Student: The target is a cupin type-2 domain-containing protein: MVWGFFISVGILYIFVRQYYVMNLSDIPSKEIMPGYHGKLVHSENMSIAFWTVEEGAEVPEHSHMNEQIMHIRQGRFEFTLDGNTKIYEANDIVIIPPHSPHSGKALTPCKLIDVFSPVREAYR

The starting nanobody, numbered sequentially like the target, is: EVQLVESGGGLVQPGRSLTLSCAASGFTVSSYITGWYRQAPGKQRELVAAILGSMARYADSVKGRFTISRDNAKNSIYLQMNSLRPEDTALYYCAALDFVTGELYWGQGTQVTVSS

Here is the predicted structure of the unmutated complex.
Amino acid sequence: MVWGFFISVGILYIFVRQYYVMNLSDIPSKEIMPGYHGKLVHSENMSIAFWTVEEGAEVPEHSHMNEQIMHIRQGRFEFTLDGNTKIYEANDIVIIPPHSPHSGKALTPCKLIDVFSPVREAYR
Amino acid sequence: EVQLVESGGGLVQPGRSLTLSCAASGFTVSSYITGWYRQAPGKQRELVAAILGSMARYADSVKGRFTISRDNAKNSIYLQMNSLRPEDTALYYCAALDFVTGELYWGQGTQVTVSS
């Protein structure tokens, strides 16, 4: 009984030691949609996308089961969430609940970070 | 059910033009990333052109010669191919990507043959 507890602690330590360390400069950029250039990282339960978005690029209105957090790092990004349209700028953060209709358009060149939970399978 | 039906392929002489059409059903073309791929015998299928919103993308080998467009009212995608060359000979596929699910849909293809 006590031995099983020590094994469980050792397993947790092993999992922590096996976490991958990445550098963003080593991740290849892919054009996932016209005008959206993304560096994508997937863990067991989450996805993160580092976007470079060309001026005028759009994502049409859609929804997905994933909860999403969008952070505007640079630029002016027109974003509609549940029918409400606003222009977001540097350091604005938008929480997008699961199944919420949303769309976007880059009014300038933009840099965005999107975080998804669970994993955004469409980007794998 | 999602369906993509290509038409407009054929045999043409070098330097001539063709327009490919793709009729879509089961989805709204404006809500998908849509485009054209081609596959020459013994080669991998390659992207020719893609469109989403007002943004279009082209393979380097076709820039300036080919133009992708959509007609949302007809739920259709087009590829205008000008100044055709023998190396454009391929089976051309209409494609649609559901960026919500990641599912990629294909038509049956239309043959374009460019030869003297």
């Amino acid at each position: 009984m006590v031995w099983g507890f020590f094994i469980s602690v050792g397993i947790l330590y092993i999992f922590v030691r096996q976490y991958y360390v990445m550098n963003l400069s080593d991740i290849p950029s892919k054009e996932i949609m016209p005008g959206y250039h993304g560096k994508l990282v997937h863990s067991e339960n989450m996805s993160i996308a580092f976007w470079t978005v060309e001026e005028g690029a759009e994502v049409p209105e859609h929804s997905h089961m994933n909860e999403q957090i969008m952070h505007i790092r640079q630029g002016r990004f027109e974003f509609t969430l549940d029918g409400n349209t606003k222009i977001y700028e540097a350091n604005d953060i938008v929480i997008i609940p699961p199944h919420s209709p949303h769309s976007g358009k880059a009014l300038t060149p933009c840099k965005l970070i999107d975080v998804f939970s669970p994993v955004r399978e469409a980007y794998r | 059910e999602v369906q993509l039906v290509e038409s407009g392929g054929g045999l043409v002489q070098p330097g001539r033009s063709l327009t490919l059409s793709c009729a879509a059903s089961g989805f709204t073309v404006s809500s998908y990333i849509t485009g054209w791929y081609r596959q020459a015998p013994g080669k991998q299928r390659e992207l020719v052109a893609a469109i989403l919103g007002s943004m279009a993308r082209y393979a380097d080998s076709v820039k300036g010669r080919f133009t992708i467009s959509r007609d949302n009212a007809k739920n259709s995608i087009y590829l205008q191919m000008n100044s055709l060359r023998p190396e454009d000979t391929a089976l051309y596929y209409c494609a649609a990507l559901d960026f919500v699910t990641g599912e990629l849909y294909w038509g049956q293809g239309t043959q374009v043959t460019v030869s003297s």

Tutor: The structures and binding outcomes here are all computed, not measured.

Student: The first trial changes the binder's F to T at position 99, in CDR3. F99 rests against target V59, P60 and H62, and its backbone hydrogen-bonds to target R120. Is that a gain or a loss?

Tutor: A predicted loss, so F99 stays. The variant has no reliable placement on the target. Threonine is probably too small and polar to cover that patch.

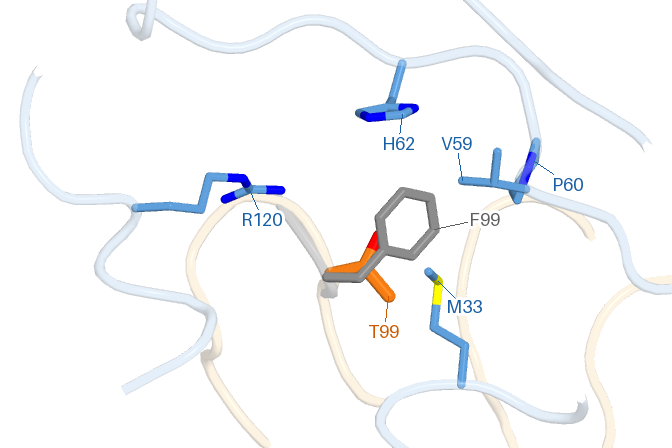
F to T at position 99, overlaid on the earlier pose, with the old side chain gray, the new one orange and target M33, V59, P60, H62 and R120 blue. Here and below, any dashes link polar atoms that lie close in one sampled model; the text follows the consensus of the predictions, so the two can differ.

Student: In CDR2, I51 only grazes target P34. How does I to P at position 51 rank against the starting design?

Tutor: The starting design is predicted to bind more strongly. The variant's pose is uncertain; proline restricts the backbone and may distort CDR2.

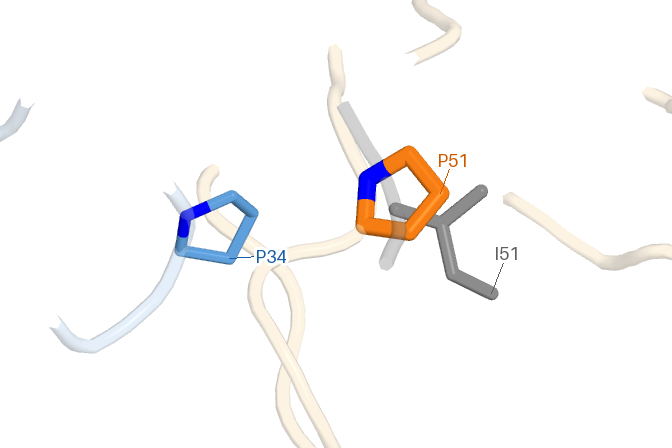
I to P at position 51, overlaid on the earlier pose beside target P34.

Student: Is F to Y at position 99, the ring against target V59, P60 and H62, predicted to make the binder stick better?

Tutor: No, modelled binding is worse, with no dependable pose. Tyrosine keeps the ring, so its hydroxyl may be crowded or costly to bury.

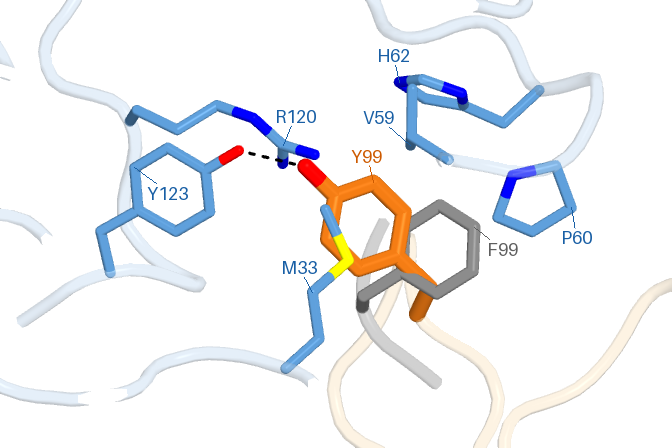
F to Y at position 99, with target M33, V59, P60, H62, R120 and Y123.

Student: S31 in CDR1 brushes target P60. Is S to W at position 31 expected to bind worse?

Tutor: Yes, worse by prediction, and no clear binding arrangement emerges. Tryptophan may be too bulky for this edge of the site.

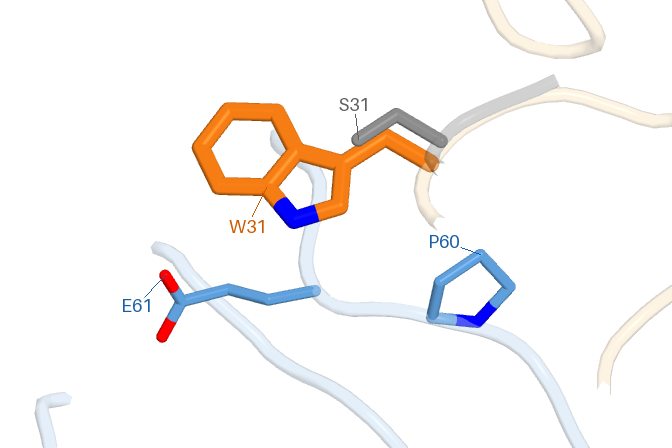
S to W at position 31, near target P60 and E61.

Student: I33, also in CDR1, lies against target M33 and P34. What happens to predicted affinity with I to V at position 33?

Tutor: Predicted affinity rises, and V33 is carried forward. Valine meets the same target residues, so the contacts don't explain the gain. Perhaps the shorter hydrophobic side chain fits more comfortably.

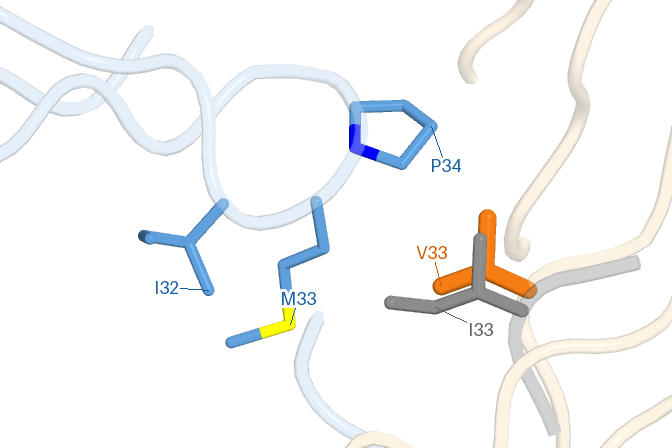
I to V at position 33, with target I32, M33 and P34.

Student: R57 in CDR2 leans on target E31 and P34 and forms salt bridges with E31 and E54. Is weaker binding predicted for R to S at position 57?

Tutor: Yes, weaker binding is predicted, and the pose is unresolved. Short, neutral serine cannot form those salt bridges, a likely cause.

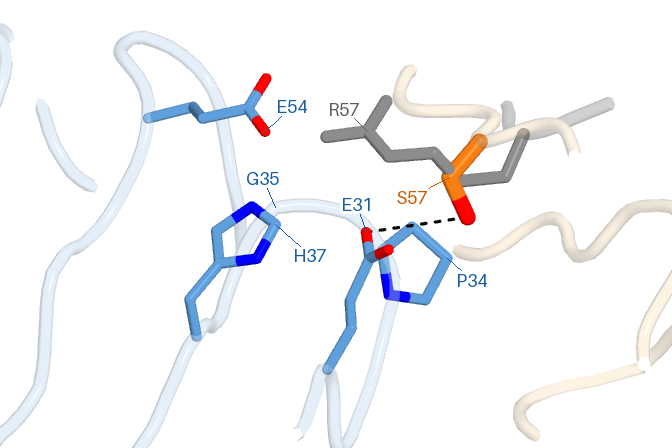
R to S at position 57, with target E31, P34 and E54.

Student: M55 in CDR2 sits against target P34 and A57. Would M to N at position 55 be a gain or a loss?

Tutor: A large predicted loss, with no trustworthy pose. Methionine's flexible, nonpolar chain suits proline and alanine, which a shorter, polar amide probably covers poorly.

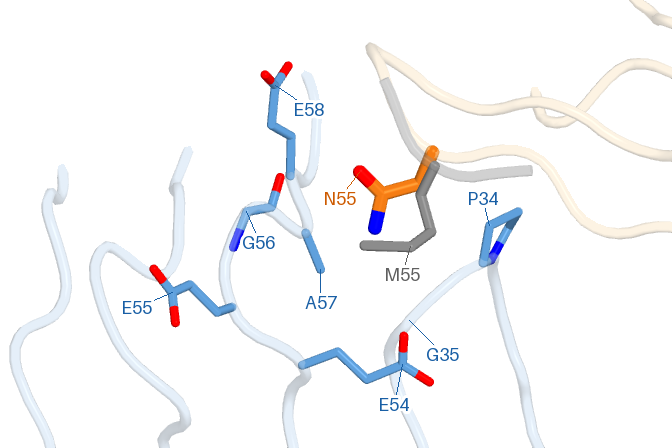
M to N at position 55, with target P34, G56 and A57.

Student: Its neighbour S54 makes only light contact with target G56 and E58. Which is predicted to bind more strongly, S to Y at position 54 or the best design so far?

Tutor: The best design so far, by prediction. The variant cannot be placed with confidence; this turn of CDR2 may lack room for a ring.

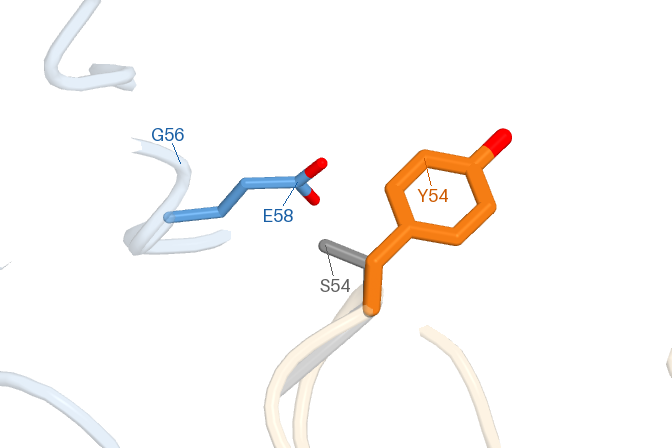
S to Y at position 54, beside target G56 and E58.

Student: In the design with V33, F99 reaches target M33 as well as V59, P60, H62 and R120. Does F to V at position 99 improve modelled binding?

Tutor: No, predicted binding is far worse, without a settled pose. Valine is nonpolar, so hydrophobicity alone seems insufficient. Alongside threonine and tyrosine, it suggests a need for a broad ring without a polar tip.

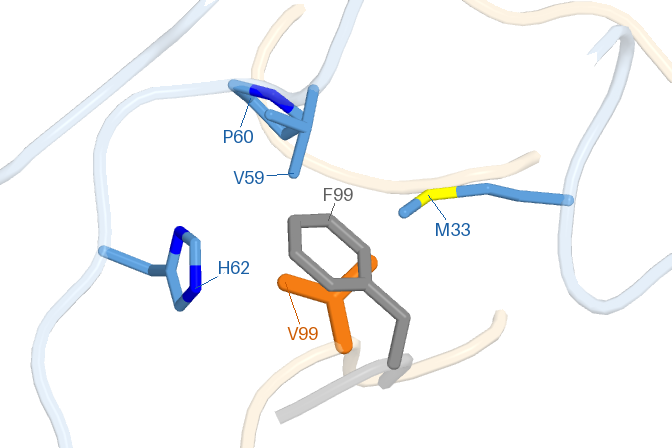
F to V at position 99, with target M33, V59, P60 and H62.

Student: Is M to S at position 55, replacing the methionine against target P34 and A57, expected to bind worse?

Tutor: Yes, far worse in the predictions, and its placement is unclear. Like asparagine, serine is short and polar, which again points to lost nonpolar contact.

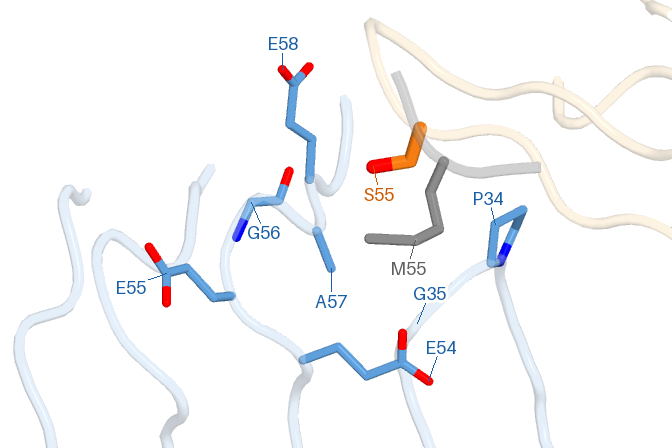
M to S at position 55, with target P34, G56 and A57.

Student: How does predicted affinity respond to R to N at position 57, where arginine pairs with target E31 and E54?

Tutor: Predicted affinity falls sharply, with no convincing pose. Asparagine can hydrogen-bond, but like serine it lacks the reach and positive charge these glutamates appear to need.

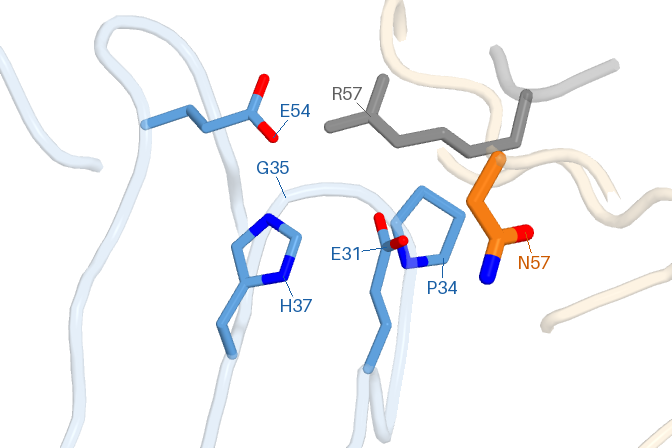
R to N at position 57, with target E31, P34 and E54.

Student: G102 in CDR3 just skims A122, in a target helix. Would G to L at position 102 be expected to bind less well?

Tutor: Yes, much weaker binding is predicted, and there is no reliable pose to inspect. A side chain here may crowd the target or disturb a loop shape that glycine allows.

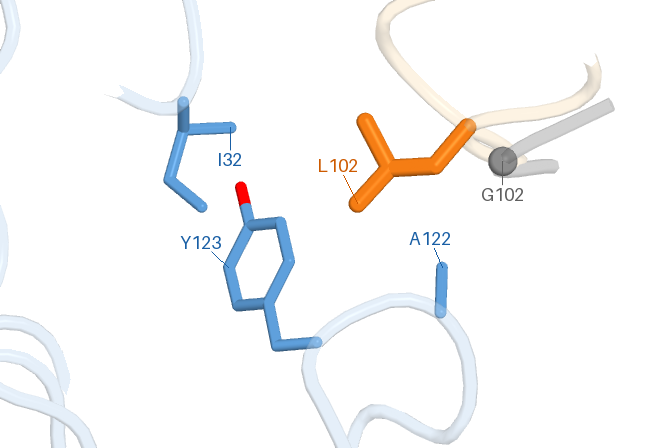
G to L at position 102, near target I32, A122 and Y123.

Student: Is G to F at position 102, that same glycine beside target A122, a gain or a loss?

Tutor: A predicted loss. F102 does settle against target I32, A122 and Y123, but binder V33 loses its contact with target M33. Bulk here may shift the binder, buying local contact at a cost elsewhere.

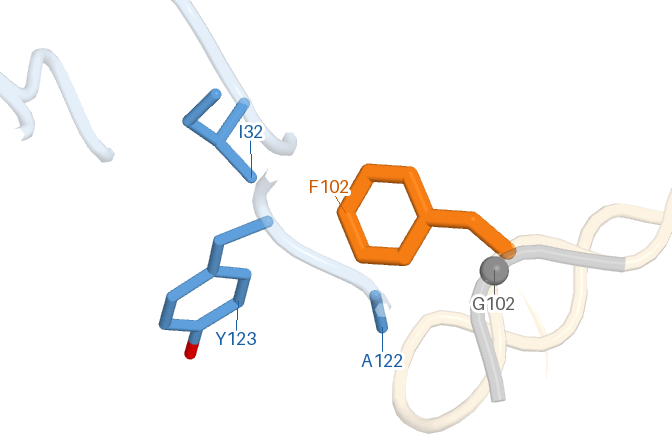
G to F at position 102, near target I32, A122 and Y123.

Student: This trial combines G to N at position 53 with F to L at position 99. G53 in CDR2 grazes target E58, while F99 covers target M33, V59, P60 and H62. How does the pair rank?

Tutor: The best design so far, still carrying only the V33 change, is predicted to bind far more strongly. The variant's pose is uncertain. Losing the ring is a plausible cause, but neither change is tested alone.

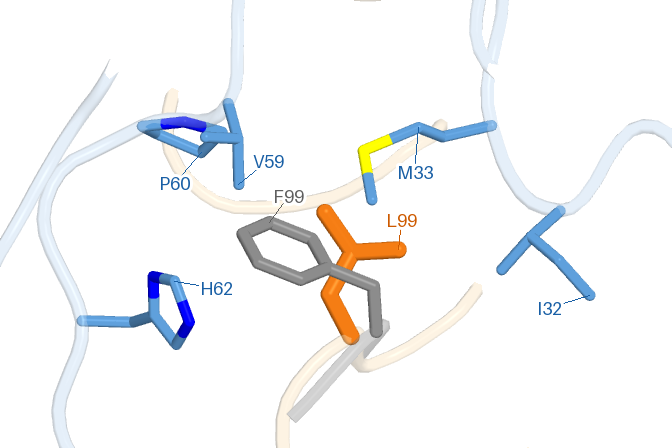
F to L at position 99, with target I32, M33, V59, P60 and H62.

Student: Is R to K at position 57 predicted to make the binder stick better? The arginine touches target P34 and bridges to E31 and E54.

Tutor: Yes, modelled binding improves, and K57 is kept. Lysine preserves the salt bridges and the packing against target E31 and P34. Unlike serine and asparagine it retains the charge, though the contacts don't show why it beats arginine.

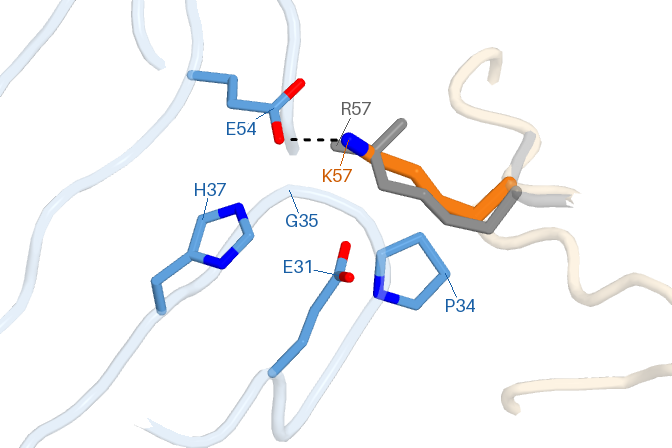
R to K at position 57, with target E31, P34 and E54.

Student: L97 in CDR3 scarcely reaches target I32. Is L to F at position 97 expected to bind worse?

Tutor: No, it is predicted to bind better, so F97 joins V33 and K57. The ring only brushes target I32 and A122, which explains little. It might help support the shape of CDR3.

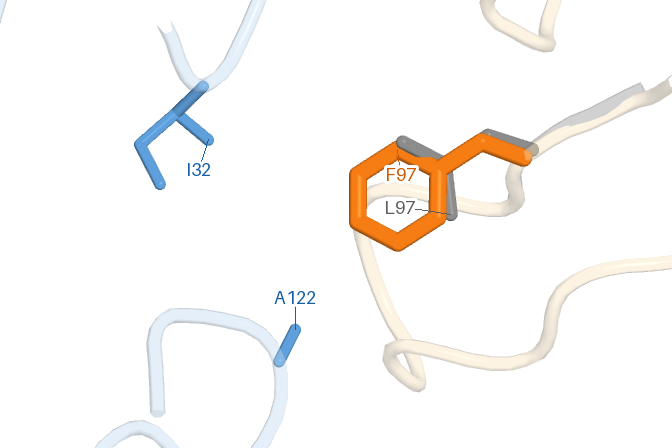
L to F at position 97, near target I32 and A122.

Student: What happens to predicted affinity with G to A at position 53 plus L to R at position 104? G53 lightly touches target E58, and L104 in CDR3 has no consistent target contact.

Tutor: Predicted affinity rises, and both changes are kept. A53 now rests against target E58, while R104 makes no lasting contact. The added methyl may fill a small gap, but neither change can be credited separately.

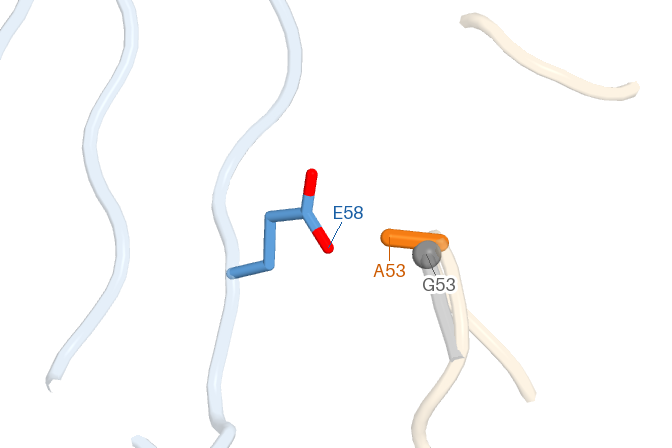
G to A at position 53, beside target E58.

Student: Which design is best overall?

Tutor: The one carrying V33, A53, K57, F97 and R104: EVQLVESGGGLVQPGRSLTLSCAASGFTVSSYVTGWYRQAPGKQRELVAAILASMAKYADSVKGRFTISRDNAKNSIYLQMNSLRPEDTALYYCAAFDFVTGERYWGQGTQVTVSS

It is predicted to bind far better than the starting design, and its interface is modelled with confidence.

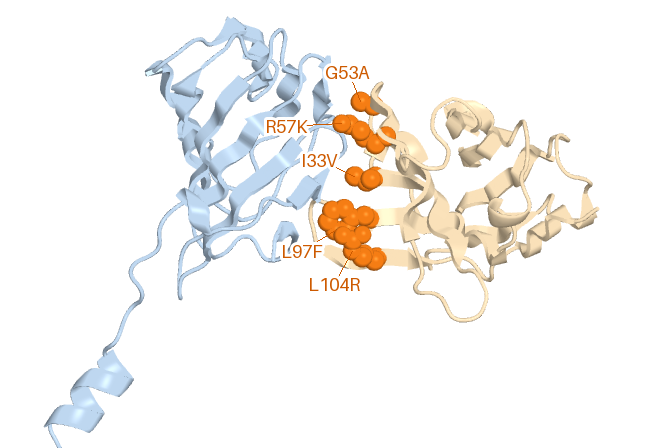
The whole final complex, with the target pale blue, the binder pale orange and side chains that differ from the start as orange spheres.

Student: What does this target want from a binder?

Tutor: The predictions favor nonpolar cover over target M33, P34 and P60. Binder V33 and L52 share M33 and P34, with L52 also reaching P60 and valine preferred to isoleucine at 33. The binder's long M55 lies across target P34, G56 and A57. In CDR3, F99 spans target M33, V59, P60 and H62, V100 meets H62, and both backbones hydrogen-bond to target R120. Binder position 57 wants a long, positive side chain for target E31 and E54, with lysine ahead of arginine.

Around that core, the predictions favor phenylalanine at binder position 97, and alanine at 53 together with arginine at 104. They disfavor short polar residues at 55 and 57, smaller side chains or tyrosine at 99, proline at 51, and bulky replacements at 31, 54 and 102.